User: How can an antibody grip a surface that mixes acidic side chains, an exposed arginine and small hydrophobic patches, when burying a charge means stripping away its water? The target is a bacterial response regulatory domain-containing protein.

Target: MKSILIVEDDSFLSDMYQTKFLSAGYDVRVADDGEQCLQALKDGFRPDVMLLDVVMPRMDGIELLAAVKKDDNFKNIPVILLTNLGQESDIKRGMEMGAVDYLVKAHFTPSEVARKVEEIMKTRG

Starting Fv: VH: QVQLQQSGAELMNPGASVKISCKSTGYTSIFYKNEWVKQRPGHGLEWMGEILPYVELVNHNEKFKGKAIFTADASSNTAYMELSSLTSEDSAVYYCARNAKKRKEYKRYWGQGTLVTVSA VL: DVLMTQTPLSLPVSLGDQASISCRSSQTFLGYYAKTALEWYLQKPGQSPKLLIYKVSNRVSGVPDRVSGSGSGTDFTLKISRVEAEDLGVYYCFQALGSLRTFGGGTKLEIK

Here is the predicted structure of the unmutated complex.
Amino acid sequence: MKSILIVEDDSFLSDMYQTKFLSAGYDVRVADDGEQCLQALKDGFRPDVMLLDVVMPRMDGIELLAAVKKDDNFKNIPVILLTNLGQESDIKRGMEMGAVDYLVKAHFTPSEVARKVEEIMKTRG
Amino acid sequence: QVQLQQSGAELMNPGASVKISCKSTGYTSIFYKNEWVKQRPGHGLEWMGEILPYVELVNHNEKFKGKAIFTADASSNTAYMELSSLTSEDSAVYYCARNAKKRKEYKRYWGQGTLVTVSA
Amino acid sequence: DVLMTQTPLSLPVSLGDQASISCRSSQTFLGYYAKTALEWYLQKPGQSPKLLIYKVSNRVSGVPDRVSGSGSGTDFTLKISRVEAEDLGVYYCFQALGSLRTFGGGTKLEIK
Repeated sequence: MKSILIVEDDSFLSDMYQTKFLSAGYDVRVADDGEQCLQALKDGFRPDVMLLDVVMPRMDGIELLAAVKKDDNFKNIPVILLTNLGQESDIKRGMEMGAVDYLVKAHFTPSEVARKVEEIMKTRG
Repeated sequence: QVQLQQSGAELMNPGASVKISCKSTGYTSIFYKNEWVKQRPGHGLEWMGEILPYVELVNHNEKFKGKAIFTADASSNTAYMELSSLTSEDSAVYYCARNAKKRKEYKRYWGQGTLVTVSA
Repeated sequence: DVLMTQTPLSLPVSLGDQASISCRSSQTFLGYYAKTALEWYLQKPGQSPKLLIYKVSNRVSGVPDRVSGSGSGTDFTLKISRVEAEDLGVYYCFQALGSLRTFGGGTKLEIK
């Protein structure tokens, strides 16, 4: 069983993603913010992939990615960024920091996001 | 209950430096950012910046780069702000703040404020 | 940088009046799934600020129903349907989205 940690502060969006990944057979954990995400990792949840919304209050997805990559215990977890249109500089920074890919939310439905994550994870292993 | 206790008021000479502390008690987490806010007498609130104690990740308001340095000691649940090269424009109340979320309820805690007065 | 502009700067009222405070952002993060993390704070003299509203319209526990937030894009409003003495003070909006954190200039709600 594959596991995914979804970090998304909008409960409507996170519920839609959770439904799609549960349907795809994932063990799904949702974090509403970066702090909850870091706590879940520290408590021992080890996802096979993280899906990080870039635009979030208080700790955005780029800041959260930086924190994850600074911790030797978590830095090897694959991170896929969810971005908005017009976030090209954030995408560049995130890819340079070690995100494995990104998805522009305006281009994909929640079902399409789940399929793209599946494709990305198959090419890694 | 989370409480933020700041260090006491400071009367400073121009050109000096001051270090303000903000200690968290109650339920605490190294994963919540400590934020700093300035308020000059008769003026509004200015967000100065923040630190994530877990990995000491700092984010500054550009206005305060070079003026304020943020550090944290996660083992003591204490965040610090050091102000350098003090002028009368640095005379203000400085607040620390941090978030917590408990059972999906959003909470934000503030320190009591630290008055810094720079003599003319 | 994001600028948050509040109007009016001073809002004199009688108790029982409706009050309306505006906050305008110089930028927005719009898109198909756009989100806004606008907050409203009240600060009384000699006190630390107190959070009233987060994510545009969500009241913090203990904030009365007469206080409400609304808006989208760049334009946001705080309304108080029947002003009481405990509502007096300075109101601030705050944009907490991502790393772009900025307070508005404040609106003083005071008795005529």

Expert: In general, buried charges need polar partners and hydrophobic patches need a close fit. All structures here are computed, and every verdict on binding comes from a predicted interface score, not a measurement. HC and LC mark the binder's heavy and light chains; unmarked residues are the target's. Numbering runs sequentially along each chain.

User: What happens with HC Ser29Tyr/Asn59Tyr and LC Tyr32His/Lys35Arg?

Expert: HC Ser29 grazes Gln39, HC Asn59 hydrogen-bonds to Glu63, and LC Tyr32 brushes Ala106. LC Lys35 forms salt bridges with Glu8, Asp9 and Asp53. The variant scores below the starting design, which remains the parent sequence. No reliable pose emerges, so contacts cannot explain the loss.

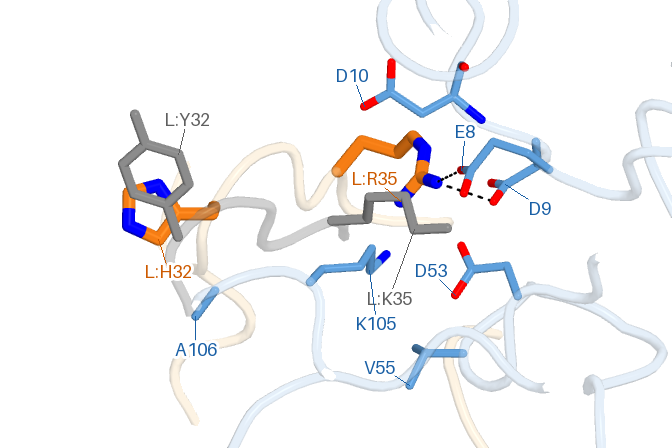
LC Lys35Arg/Tyr32His near Glu8, Asp9, Asp53 and Ala106, with old side chains gray, new ones orange and target residues blue. The close-ups each come from a single predicted structure, whose polar contacts are dashed; the text follows the consensus of the predictions, so the two can differ.

User: What about HC Thr28Asn with LC Tyr33Arg/Thr36Ile/Ala37Val?

Expert: LC Tyr33 rests against Leu13 and LC Ala37 against Pro57; neither threonine has a steady partner. The combination is predicted to strengthen binding and becomes the parent sequence. Among the new residues, only LC Val37 consistently touches the target, still at Pro57. Elsewhere, Arg58 gains a hydrogen bond from HC Asn99 and packing from HC Tyr106, while loosening against LC Ala96. Better seating of that arginine may help, but no single mutation can be credited.

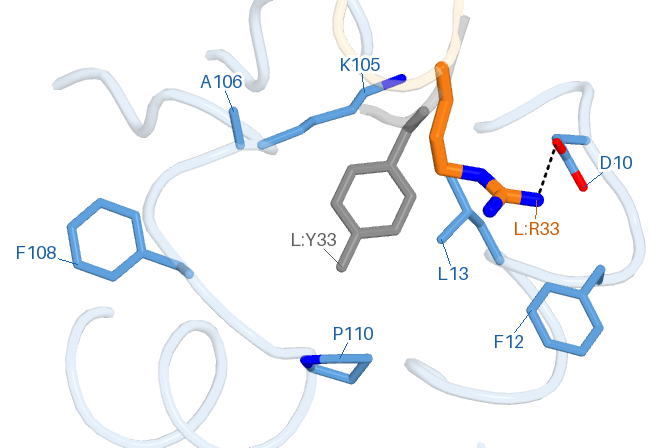
LC Tyr33Arg with the target's Phe12, Leu13 and Lys105.

User: And LC Leu30Ser/Val37Leu?

Expert: LC Leu30 has no lasting contact, and LC Val37 lies against Pro57. This variant scores level with the parent sequence and is not kept. LC Leu37 still meets Pro57, suggesting that extra bulk adds little there.

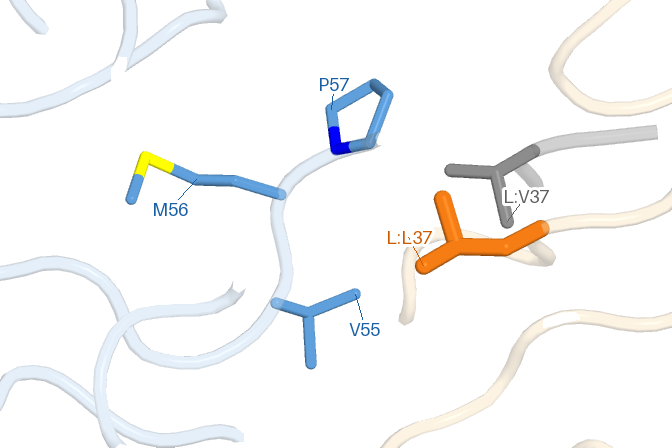
LC Val37Leu beside Val55, Met56 and Pro57.

User: What does LC Gly98Leu do?

Expert: The glycine, in the third LC loop, skims Asp60 and Glu63. Predicted binding is essentially unchanged, so glycine stays. The leucine leans on Asp60, while the HC Asn99 hydrogen bond to Arg58 disappears. A hydrocarbon probably gains little beside a carboxylate.

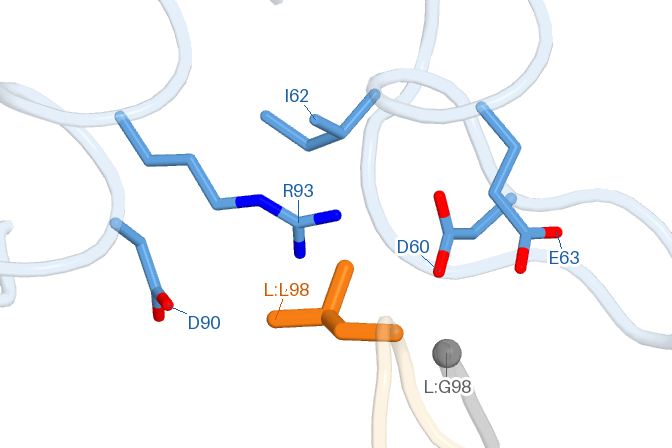
LC Gly98Leu near Asp60, Ile62 and Glu63.

User: How does HC Leu57Phe fare?

Expert: This leucine, in the second HC loop, touches Ala66 on a target helix. The mutation is predicted to destabilize the complex and is dropped. The ring reaches Glu63, Ala66, Ala67 and Lys70, but Arg58 loses its hydrogen bond to HC Asn99 and its packing with HC Tyr106, and HC Lys101 loses its salt bridge to Asp33. The broader local contact may come at the expense of fit elsewhere.

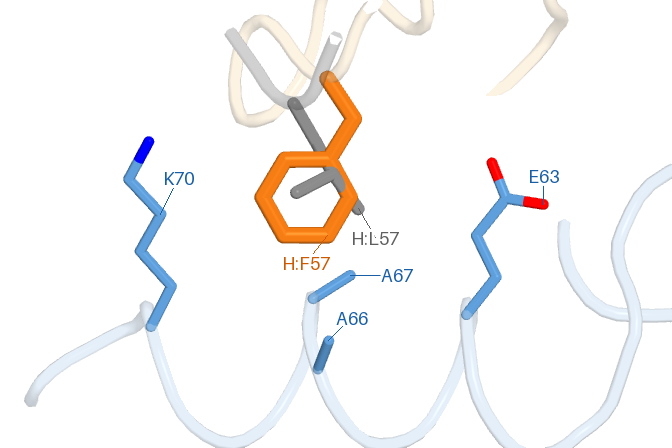
HC Leu57Phe with Glu63, Ala66, Ala67 and Lys70.

User: What about HC Val55Asn with LC Lys35Arg?

Expert: HC Val55 sits against Ala67 and Lys70, its backbone hydrogen-bonding to the latter. LC Lys35 engages Val55 and the acidic cluster around Asp9. The variant scores far below the parent sequence and is discarded. Its placement is uncertain, so either lost hydrophobic packing or the bulkier cation could be responsible.

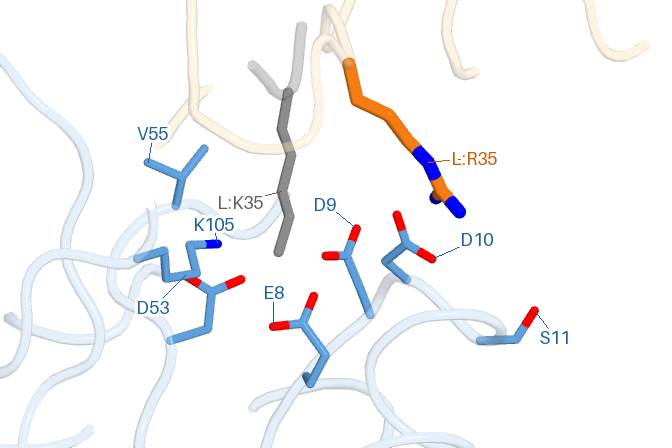
LC Lys35Arg near Glu8, Asp9, Asp53 and Val55.

User: And HC Lys101Ile with LC Arg33Ser/Val37Ser/Arg101Lys?

Expert: HC Lys101 pairs with Asp32 and Asp33. LC Arg33 has no steady partner, LC Val37 touches Pro57, and LC Arg101 links Glu63 with the Arg58 backbone. These mutations are predicted to weaken binding and are left behind. LC Ser37 still meets Pro57, but HC Ile101 and LC Lys101 only graze the target. Lost salt bridges are a plausible cause: isoleucine is uncharged, and lysine lacks arginine's broad array of hydrogen-bond donors.

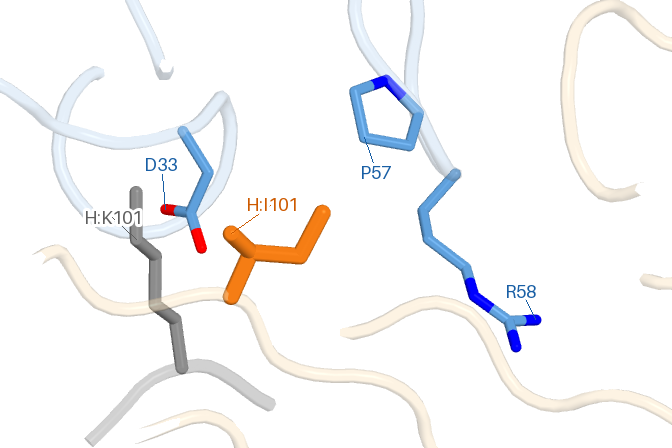
HC Lys101Ile near Asp33, Pro57 and Arg58, with the old binder superposed on the new pose.

User: What comes of HC Phe31Leu/Tyr32Asn/Asn59Ser with LC Val37Ile?

Expert: HC Phe31 covers a helical patch of Glu35, Leu38, Gln39 and Lys42. HC Tyr32 also meets Glu35, HC Asn59 brushes Glu63, and LC Val37 contacts Pro57. The set is predicted to destabilize the complex severely, so the parent sequence stands. Removing neighboring aromatic rings may cost packing, but without a dependable pose that is conjecture.

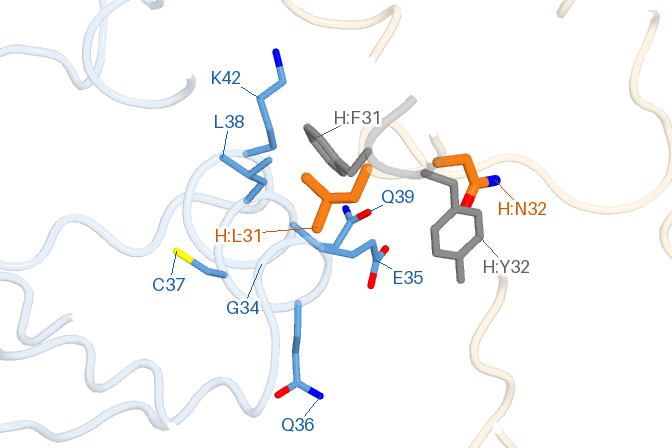
HC Phe31Leu/Tyr32Asn near Glu35, Leu38, Gln39 and Lys42, with the variant superposed on the earlier pose.

User: What about LC Arg33His alone?

Expert: The arginine makes no persistent contact here. The variant scores about the same, and arginine is retained. Histidine only brushes Val55, apparently too lightly to matter.

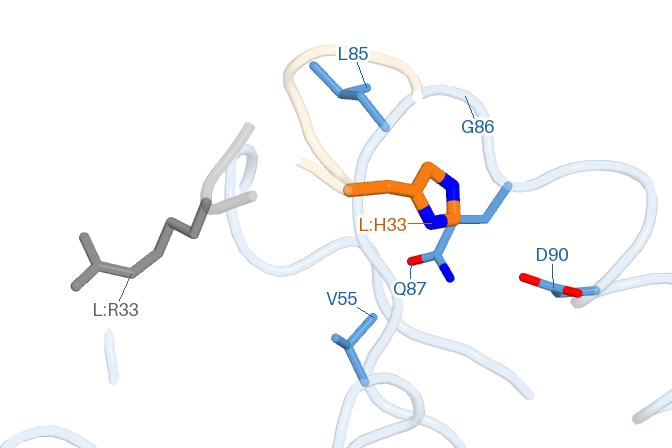
LC Arg33His near Val55, Gln87 and Asp90, with the old binder superposed on the new pose.

User: And HC Leu52Asp/Val55Leu/Asn59Gln with LC Arg101Pro?

Expert: HC Leu52 contacts Met59, HC Val55 meets Ala67 and Lys70, and HC Asn59 skims Glu63. LC Arg101 holds Glu63 and the Arg58 backbone. This variant scores far below the parent sequence and is set aside. No trustworthy pose shows why, although aspartate is probably a poor neighbor for methionine, and proline cannot supply a salt bridge.

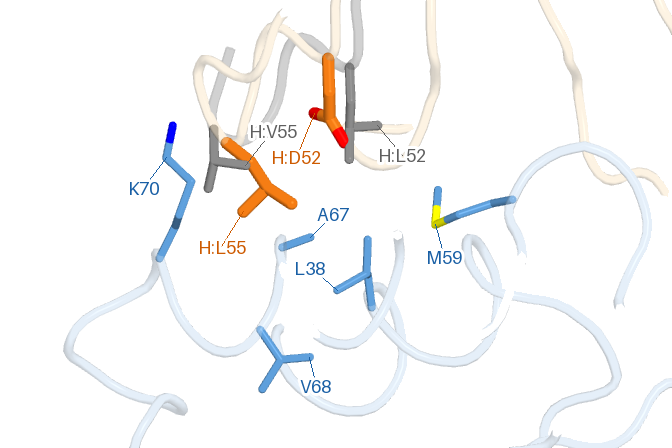
HC Val55Leu/Leu52Asp near Met59, Ala67 and Lys70, with the variant superposed on the earlier pose.

User: How about HC Tyr32Val with LC Ala96Tyr?

Expert: HC Tyr32 rests on Glu35, while LC Ala96 hardly reaches Arg58. The pair is predicted to stabilize the complex and is carried forward. HC Val32 keeps the Glu35 contact, and LC Tyr96 lies against Pro57 and Arg58, hydrogen-bonding to the latter's backbone. HC Tyr27 gains a hydrogen bond to Glu35 and LC Arg33 reaches Val55 and Asp90, though LC Lys35 loses its bridges to Glu8 and Asp9. Filling space beside Arg58 may explain the gain, but neither mutation is isolated.

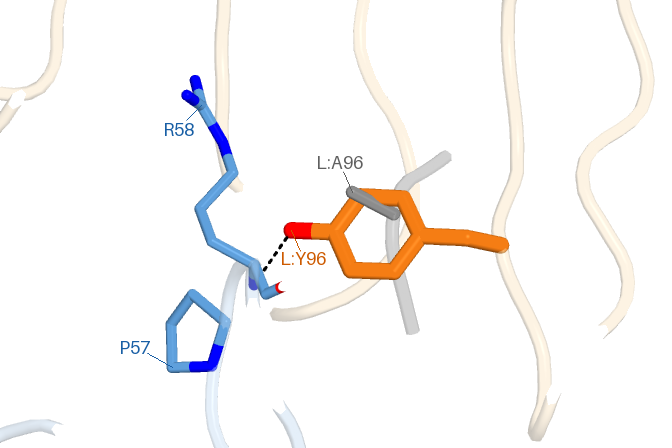
LC Ala96Tyr beside Pro57 and Arg58.

User: What happens with HC Phe31Tyr and LC Gly98Ser?

Expert: HC Phe31 occupies the patch around Leu38, and LC Gly98 skims Asp60 and Glu63. The variant scores below the parent sequence and is dropped. HC Tyr31 touches the same residues and LC Ser98 grazes Asp60, but the pose shifts and HC Asn99 loses its hydrogen bond to Arg58. Either added hydroxyl could be disturbing the fit.

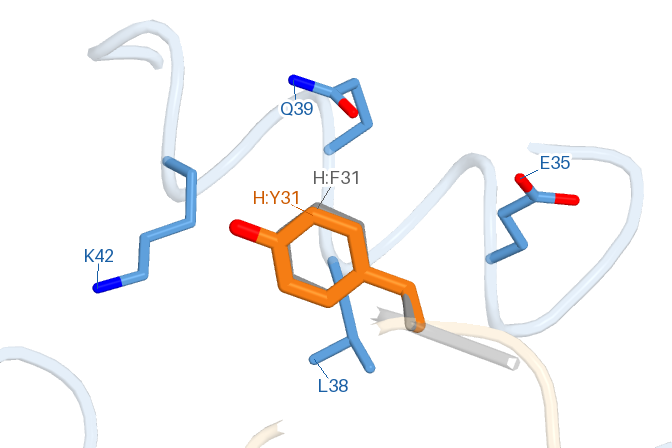
HC Phe31Tyr with Glu35, Leu38, Gln39 and Lys42.

User: And HC Asn99Leu with LC Leu97Arg?

Expert: HC Asn99, in the third HC loop, both touches and hydrogen-bonds to Arg58; LC Leu97 has no steady contact. The pair is predicted to weaken binding and is not adopted. HC Leu99 still meets Arg58, bonding through its own backbone, and LC Arg97 finds no partner. LC Arg33 loses Val55 and Asp90, so the cost may be partly indirect.

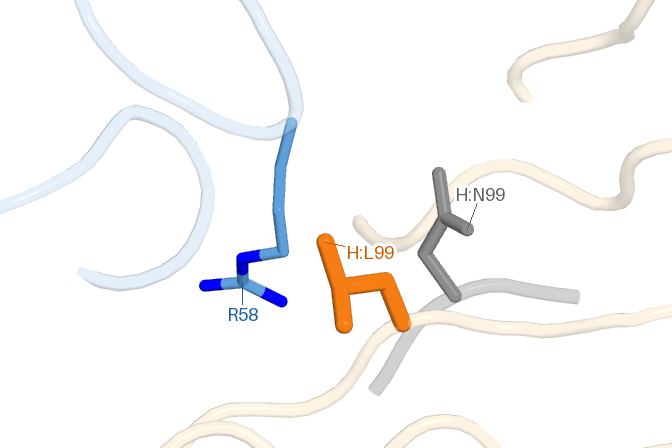
HC Asn99Leu beside Arg58.

User: What about HC Tyr27Phe/Phe31Leu?

Expert: HC Tyr27 hydrogen-bonds to Glu35, part of the patch under HC Phe31. The mutations are predicted to weaken binding sharply, leaving the parent sequence in place. The binder cannot be placed reliably; the missing hydroxyl, the missing ring or both may matter.

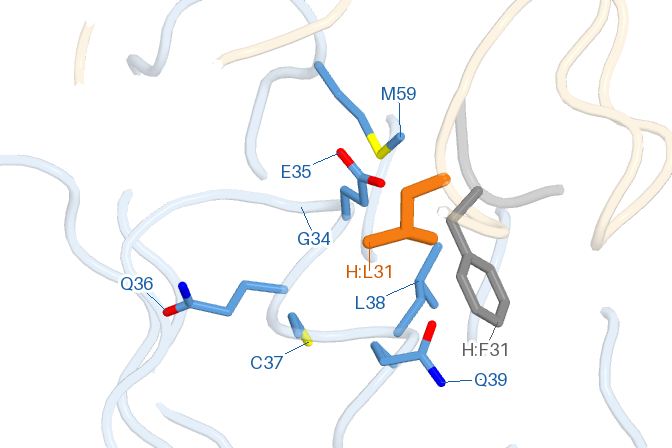
HC Phe31Leu near Glu35, Leu38 and Gln39, with the variant superposed on the earlier pose.

User: How does HC Tyr54Leu with LC Leu30Gly/Tyr32Pro/Arg33Asn fare?

Expert: HC Tyr54 contacts Leu38, Lys42 and Ala67 and hydrogen-bonds to Asp71. LC Leu30 meets Leu85, LC Tyr32 meets Asn84, and LC Arg33 engages Val55 and Asp90. Scoring far below the parent sequence, this variant is discarded. It docks differently: HC Leu54 makes only glancing contacts, while LC Pro32 and LC Asn33 land on Ala106 and Pro110. Losing a ring that spans two helices could contribute, as could reshaping the first LC loop.

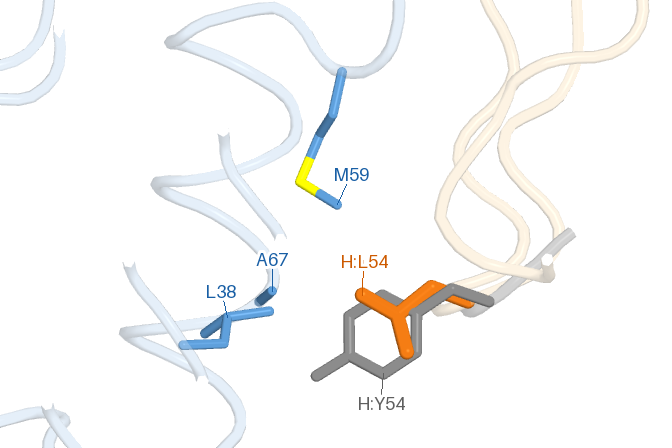
HC Tyr54Leu near Leu38, Met59 and Ala67, with the old binder superposed on the new pose.

User: What does HC Asn99Tyr do?

Expert: The asparagine lies against Arg58 and hydrogen-bonds to it. This variant scores above the parent sequence and replaces it. Tyrosine keeps the packing without the hydrogen bond. HC Tyr106 gains hydrogen bonds to Asp33 and Glu35, and Arg58 no longer sits near the like-charged HC Arg108, although its salt bridge with LC Glu39 goes too. The leucine-containing variant also relieves that repulsion yet scores lower, so the benefit may lie in a flat ring against arginine, or in the new HC Tyr106 bonds.

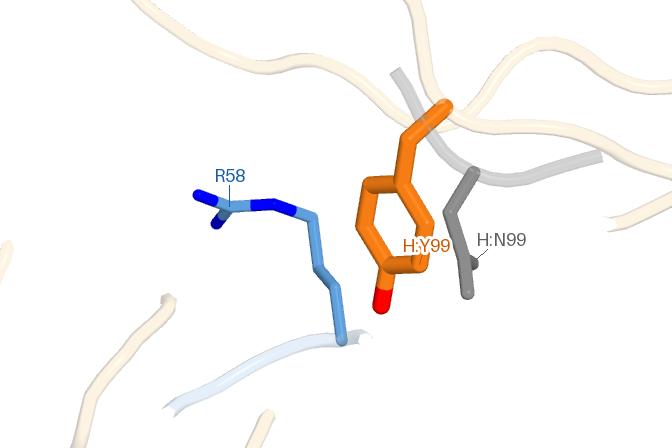
HC Asn99Tyr beside Arg58.

User: And HC Phe31Met with LC Arg33Leu/Tyr96Leu/Gly98Ala?

Expert: HC Phe31 covers the Leu38 patch, LC Arg33 touches Val55, LC Tyr96 flanks Arg58, and LC Gly98 skims Asp60 and Glu63. The combination is predicted to destabilize the complex greatly and is not kept. In a different pose, HC Met31 meets Glu35, Leu38 and Met59, LC Leu96 moves to Val55, and LC Leu33 settles around Tyr17 and Pro110. The lost rings may have helped hold the earlier orientation.

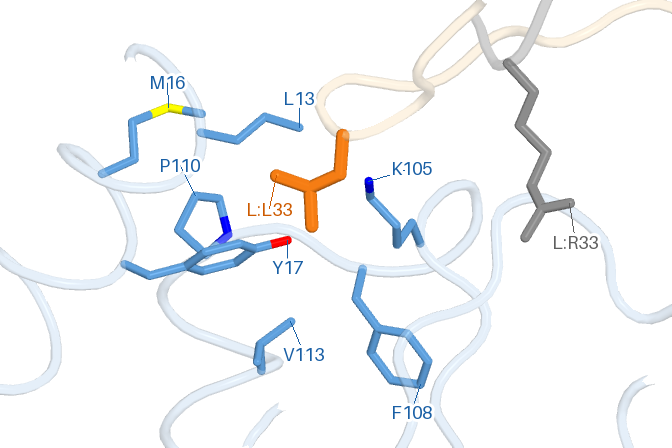
LC Arg33Leu near Tyr17, Lys105 and Pro110, with the old binder superposed on the new pose.

User: Which design is best overall, and what does this target want?

Expert: The best carries HC Thr28Asn/Tyr32Val/Asn99Tyr and LC Tyr33Arg/Thr36Ile/Ala37Val/Ala96Tyr. It scores far above the start, with a confidently predicted interface.

Final Fv: VH: QVQLQQSGAELMNPGASVKISCKSTGYNSIFVKNEWVKQRPGHGLEWMGEILPYVELVNHNEKFKGKAIFTADASSNTAYMELSSLTSEDSAVYYCARYAKKRKEYKRYWGQGTLVTVSA VL: DVLMTQTPLSLPVSLGDQASISCRSSQTFLGYRAKIVLEWYLQKPGQSPKLLIYKVSNRVSGVPDRVSGSGSGTDFTLKISRVEAEDLGVYYCFQYLGSLRTFGGGTKLEIK

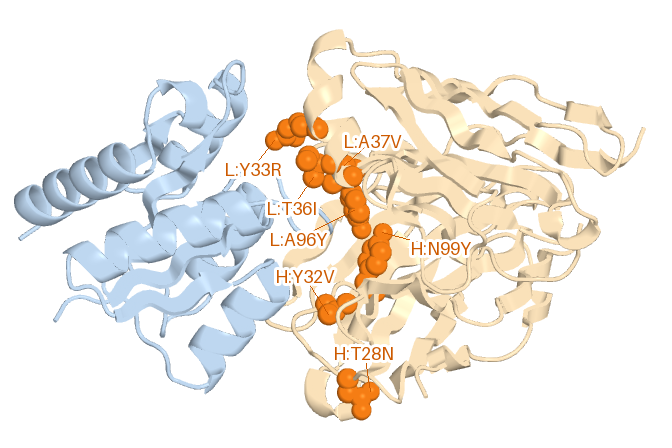
The whole final complex, with the target pale blue, the binder pale orange and side chains that differ from the start as orange spheres.

The predictions favor aromatic walls around the target's Arg58, supplied by HC Tyr99, HC Tyr106 and LC Tyr96; only HC Tyr99 has its benefit isolated. Nearby, they favor the cations HC Lys33 and LC Arg101 opposite Glu63, with aliphatic HC Leu52 on Met59 and LC Ile36 along Val55 to Pro57.

On the helices, the favored design places the rings of HC Phe31 and HC Tyr54 around Leu38, hydroxyls from HC Tyr27, HC Ser29 and HC Tyr106 toward Glu35, and compact HC Val55 and HC Leu57 against Ala67.

The predictions argue against phenylalanine at HC 57. Less directly, since these mutations always come with others, they discourage replacing HC Phe31, HC Tyr54, HC Val55 or LC Arg101, or putting arginine at LC 35. Extra local contact is not expected to help if it loosens the fit around Arg58.